User: How does this 68-residue minibinder sit on its target, a DUF6922 domain-containing protein from unclassified Planctomycetota?

Target: MAKTSDLEHILKKRYLFWDVFTDRLSKETNWFFIIERVLEYGDIEDWSWLKKNFTSGQIAAVGSKSRILNPKTKAFLKVMGYVS

Starting binder: SREAIFESALRKGLEAVREDPGLSGEELFDVLVMILIEVAEEAKEQGYSEEEIQEMAHEIFDRVAAAQ

Predicted complex (target, then binder):
């Protein structure tokens, strides 16, 4: 019951996850991948969801370490204070 | 001034929300991201600290997102 997963809302969005089976994704194991997808392809509502469901440290780690985020996304994360 | 930067950016963001109903949510997010990057550049030129810029950016973002 309580397990209507925090991820269930976001995992239904095929524009974020068109190429994977989502039933095995979890916040504990897959947070880096989920955050990358929302940052690259999400809308404002998806970003708001991201902020409620992951720590600023996790977002910062993705912004610092991702090899796929475009320069605009990285600039945005810097402006918002997640990366330096 | 800080207020001038903030009001200009907020007006641009709210205009995008109101006047372009054909924009997808992703396109609107992209517009807002570009506005915030411009805010950061202008505020840096005017001598505001990174902390002040971050505060402005978050406030602008939140106000525009709430208007959506």

Advisor: Its second and third helices cover a largely hydrophobic patch. Binder Phe29 and Phe61 both meet target Ile44, Trp47 and Phe76. Binder Asp30 forms a salt bridge with target Lys72, and binder His58 hydrogen-bonds to the backbone of target Met80. Every structure and effect on binding here is a computational prediction, not a measurement.

User: Binder Gln54 rests against target Met80 and Gly81, near that His58 bond. Does Q54K+H58N make a better binder than the parent, meaning the best design so far?

Advisor: No, they are predicted to be on par, so the parent stays. Lys54 touches only target Gly81, while Asn58 keeps the backbone bond, suggesting that a small amide can stand in for histidine here.

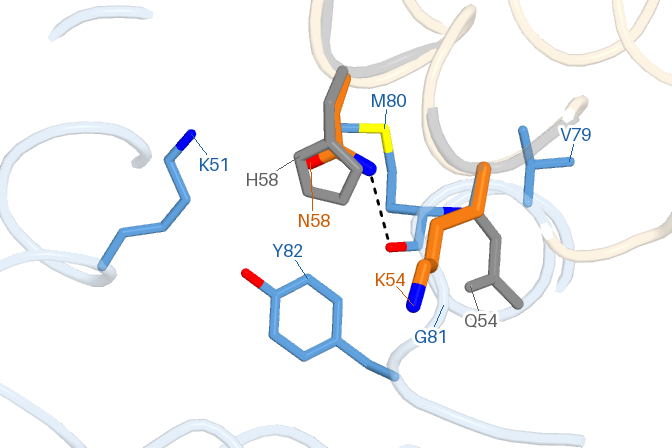
Q54K+H58N near target Met80 and Gly81, with old side chains gray, new ones orange and target residues blue. Only one of the repeated predictions is pictured each time, with dashes for its possible hydrogen bonds; only those that persist from model to model count as bonds in the text.

User: Binder Ala57 only grazes target Val79 and Met80. Is A57V+H58N, which also replaces that histidine, worse than the parent?

Advisor: No, it is computed to be equivalent and is not kept. Val57 reaches target Met80 and Asn58 retains the bond, but binder Leu36 leaves target Phe76, perhaps offsetting the added packing.

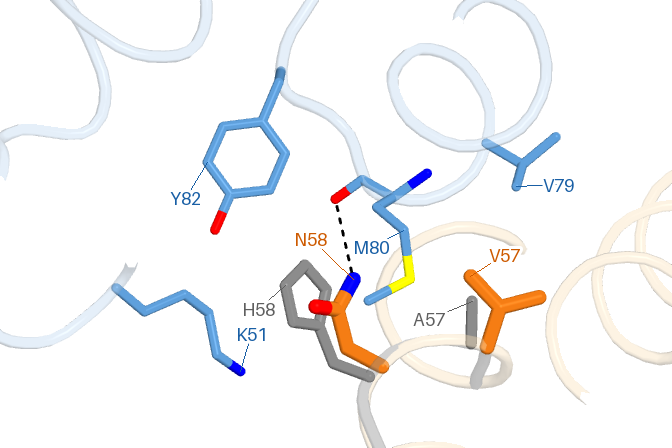
A57V+H58N beside target Val79 and Met80.

User: Binder Glu26 skims target Glu40 through Asp43, while binder Phe61 sits in the hydrophobic patch. What would you anticipate from E26W+F61Y?

Advisor: Essentially no change in predicted binding, so the parent stands. Trp26 meets target Tyr15 and Asp43 and bonds to the Tyr41 backbone. Tyr61 hydrogen-bonds to target Ser48 and the Ile44 backbone but loses Phe76. The new bonds may only repay the cost of displacing water.

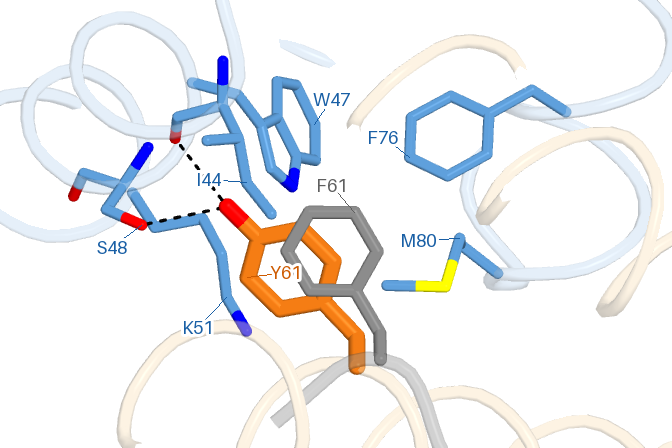
F61Y among target Ile44, Trp47, Ser48 and Phe76.

User: Binder Ser8 has no lasting target contact, unlike His58 with its bond to target Met80. Does S8N+H58Q gain affinity?

Advisor: No, predicted affinity is about unchanged, and neither mutation is kept. Asn8 stays off the interface, and Gln58 touches target Met80 without the bond, which therefore seems dispensable in this parent.

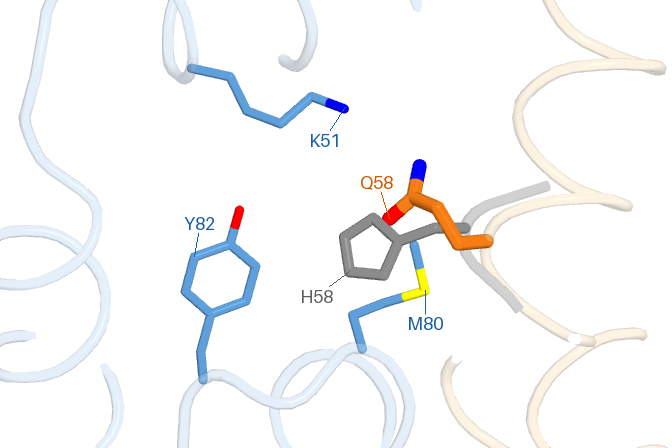
H58Q near target Lys51, Met80 and Tyr82.

User: Binder Leu36 touches target Phe76, and binder His58 touches target Met80. Does L36W+H58W give better affinity than the parent has?

Advisor: No, far poorer predicted affinity, so it is dropped. Trp58 reaches target Trp47, Lys51 and Tyr82. Trp36 still meets target Phe76, but binder Phe29 loses that contact. Two bulky rings may disturb the existing fit, though neither can be blamed alone.

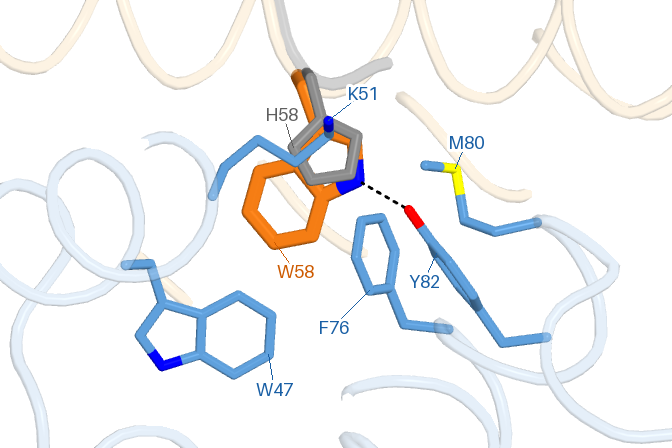
H58W near target Trp47, Met80 and Tyr82, with the parent overlaid on the new pose.

User: Binder Gly25 brushes target Asp43 and Ile44, and binder Gln54 lies against target Met80 and Gly81. Is the G25K+Q54N candidate a better binder?

Advisor: Yes, it is predicted to be better and becomes the parent. Lys25 lies against target Asp43, and Asn54 hydrogen-bonds to the backbone of target Val79. Binder His58 also gains a bond to target Lys51 and contact with Tyr82. Complementary charge and a shorter, better-placed amide could each contribute.

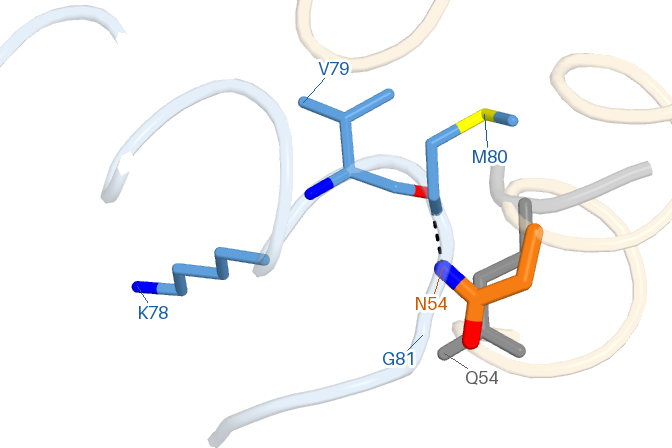
Q54N beside target Lys78, Val79, Met80 and Gly81.

User: Binder Lys44 makes no stable contact, while binder His58 now engages target Lys51, Met80 and Tyr82. Is K44R+H58Q worse than this parent?

Advisor: Yes, it is predicted to be worse and is set aside. Gln58 keeps its bond to target Met80 but loses Lys51 and Tyr82, and binder Arg44 brings positive charge near target Lys78. Repulsion may hurt, and glutamine, tolerated earlier, now has more histidine contacts to replace.

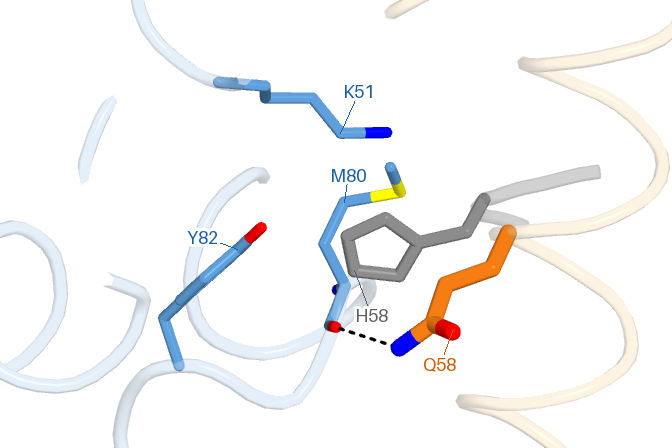
H58Q with target Lys51, Met80 and Tyr82.

User: Binder Leu28 now hardly reaches target Ile44, and binder Phe29 covers target Ile44, Trp47 and Phe76. What do you expect from L28G+F29M?

Advisor: A predicted improvement, making this the new parent. Met29 keeps those partners and adds target Asp43, while Gly28 remains marginal. Binder Met34 regains contact with target Lys72, although binder Phe61 loses target Phe76. Flexible methionine may fit the patch better than a rigid ring, but removing the leucine could also matter.

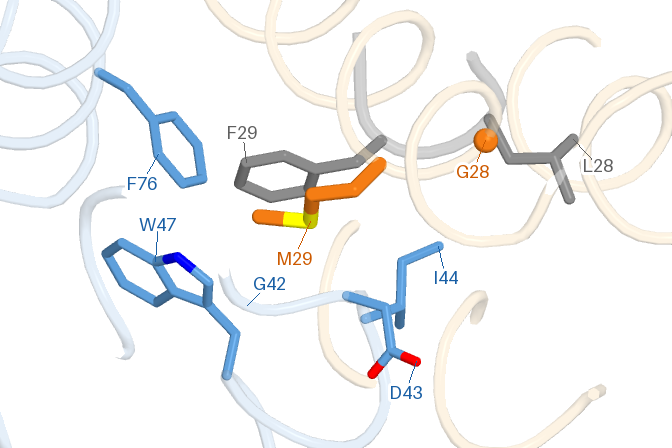
L28G+F29M near target Asp43, Ile44, Trp47 and Phe76.

User: With binder Met29 in that patch and binder Val33 against target Lys72 and Phe76, does M29F+V33M gain affinity?

Advisor: No, it reduces predicted affinity and is dropped. Phe29 has the same partners as methionine, and Met33 adds target Thr73, while binder Phe61 loses target Ser48. These contacts do not clearly explain the decline.

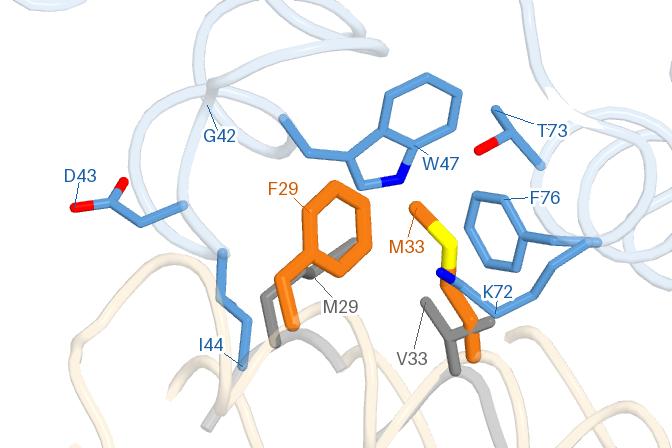
M29F+V33M near target Ile44, Lys72, Thr73 and Phe76.

User: Binder Glu26 has no steady partner, and binder Met34 leans on target Lys72. Does E26F+M34D give better affinity?

Advisor: No, about equal computed affinity, so the parent stays. Phe26 meets target Tyr15 and Asp43. Asp34 forms a salt bridge with target Lys72 as binder Asp30 loses its own, apparently just exchanging one bridge for another.

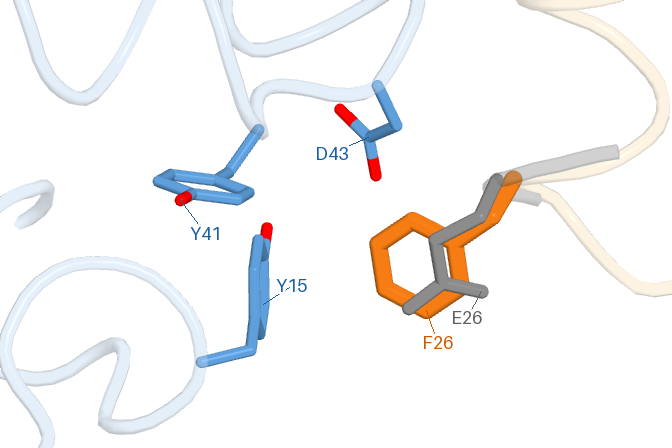
E26F beside target Tyr15, Tyr41 and Asp43.

User: Binder Asp62 has a salt bridge to target Lys51, and binder Ala65 lightly touches target Ile44 and Ser48. Is D62E+A65K a better binder than the parent?

Advisor: No, it is predicted to be far poorer and is discarded. The candidate cannot be placed reliably on the target, so there are no contacts to explain why. The longer charged side chains may fit this edge badly.

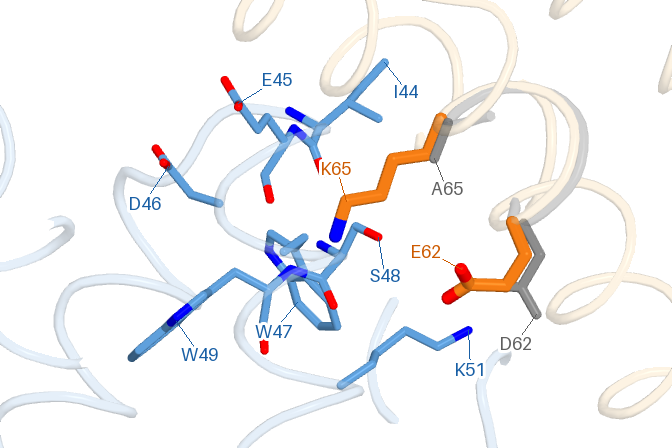
D62E+A65K overlaid on the parent's pose, near target Ile44, Ser48 and Lys51.

User: Binder His58 bonds to target Lys51 and Met80, and binder Phe61 touches both, plus target Ile44, Trp47 and Ser48. Is H58M+F61Y worse at binding?

Advisor: Yes, it is predicted to be much worse, with no trustworthy bound arrangement, and is dropped. Methionine cannot reproduce histidine's hydrogen bonding, which is a plausible cause. Tyr61 was tolerated in a different parent, but that does not clear it here.

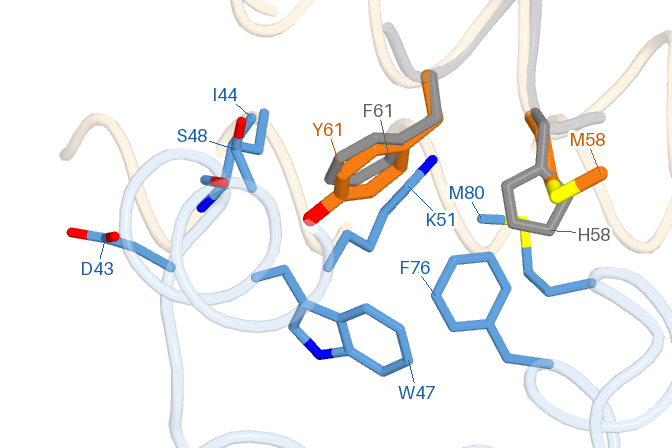
H58M+F61Y overlaid on the parent's pose, near target Trp47, Lys51 and Met80.

User: Binder Leu32 rests on target Ile44, and binder Asp62 pairs with target Lys51. What would L32F+D62L do?

Advisor: A large decline in binding is predicted, so the parent remains. The candidate's placement is uncertain. Leucine cannot form the salt bridge and phenylalanine might crowd target Ile44, but both explanations are inferences.

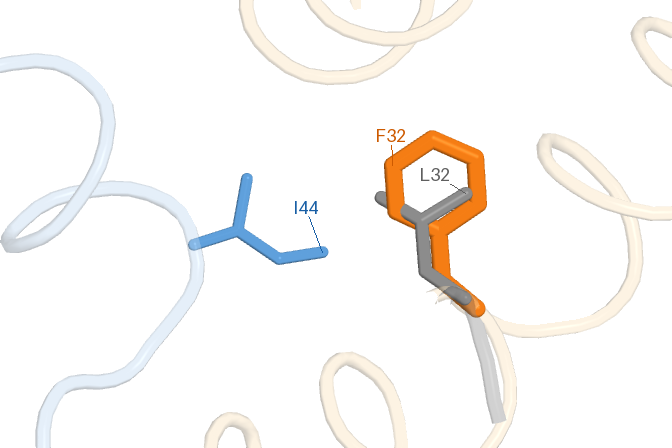
L32F overlaid on the parent's pose beside target Ile44.

User: Binder Val33 contacts target Lys72 and Phe76, while binder Ala65 just reaches target Ile44 and Ser48. Does V33A+A65L raise affinity?

Advisor: No, modelled affinity falls, and the pair is not kept. Leu65 settles against target Ile44 and Ser48, but Ala33 loses target Lys72, and binder Phe61 loses target Ser48 and Lys51. The added packing may not cover those losses.

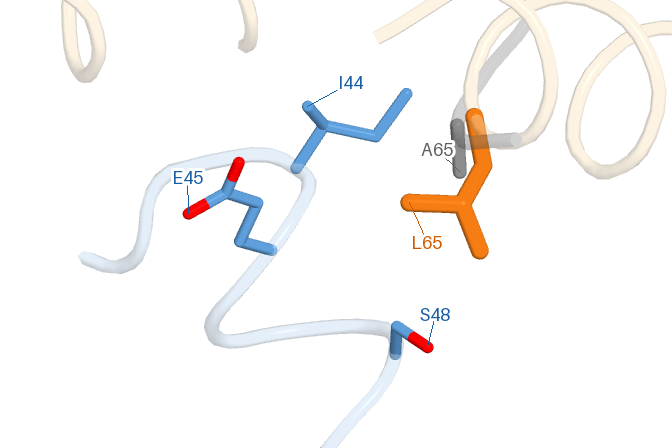
A65L near target Ile44, Glu45 and Ser48.

User: Binder Ala57 now sits against target Val79, and binder Gln68 against target Ile44. Does A57V+Q68F give better affinity than the parent has?

Advisor: No, much poorer predicted affinity, so it is rejected. Val57 adds target Met80 and Phe68 keeps target Ile44, while binder Met29, Met34 and Ala40 lose target Asp43, Lys72 and Val79, respectively. Other contacts form, so the size of the drop is not well explained.

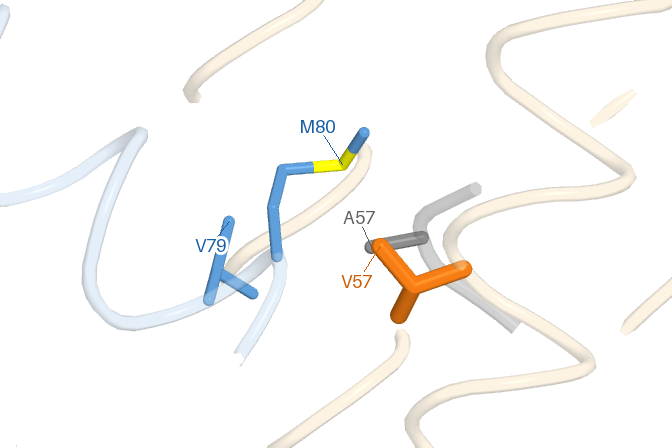
A57V beside target Val79 and Met80.

User: Binder Asn54 bonds to the backbone of target Lys78 and Val79, and binder Phe61 spans the hydrophobic patch. Is N54Y+F61V a better binder?

Advisor: No, it is predicted to be far poorer and is not adopted. The binder shifts, with Tyr54 touching only target Gly81 and Val61 only target Met80. Losing both the backbone bonds and the broad aromatic contact probably loosens the fit.

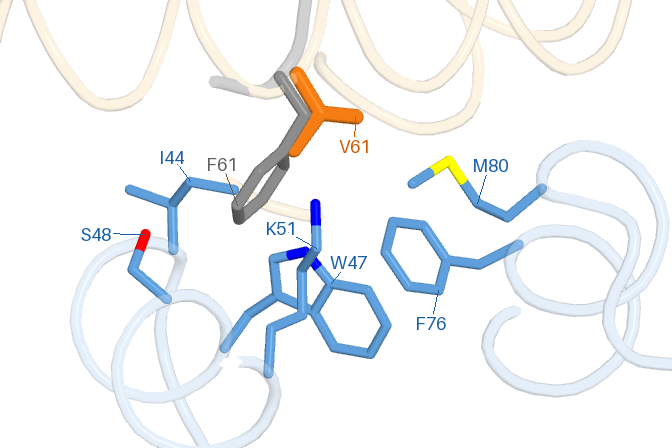
F61V among target Ile44, Trp47, Phe76 and Met80.

User: Which design is best overall?

Advisor: The one carrying G25K+L28G+F29M+Q54N. It is predicted to bind far better than the start, with a confidently modelled interface.

Final binder: SREAIFESALRKGLEAVREDPGLSKEEGMDVLVMILIEVAEEAKEQGYSEEEINEMAHEIFDRVAAAQ

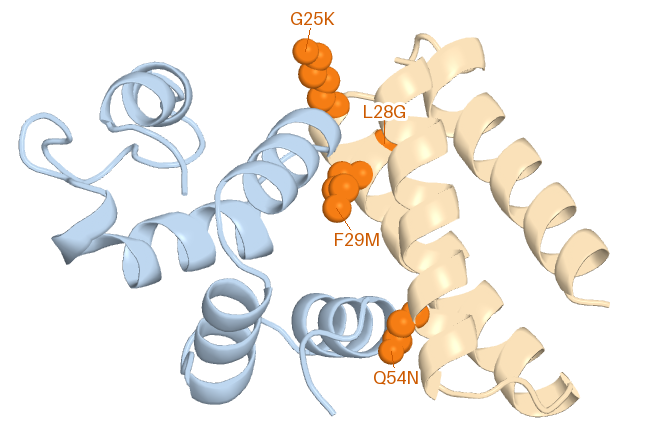
The final complex, with target pale blue, binder pale orange and side chains that differ from the start as orange spheres.

User: What does this target want from a binder?

Advisor: The predictions favor close-fitting hydrophobic cover over target Ile44, Trp47, Phe76 and Met80, supplied by the binder's flexible Met29, aromatic Phe61 and aliphatic Leu32, Val33 and Leu36.

Around that core, they favor a short amide at binder position 54 for the exposed target backbone, and histidine at 58 to bridge target Lys51 and Met80. They also favor complementary charges: binder Lys25 by target Asp43, and binder Asp30 and Asp62 opposite target Lys72 and Lys51.

The mutations came in pairs, so individual roles remain inferred. With that limit, the predictions argue against shrinking binder position 61, changing Val33 or Asp62, putting tryptophan or methionine at 58, adding aromatic bulk at 32, 36 or 68, or bringing positive charge close to target Lys78.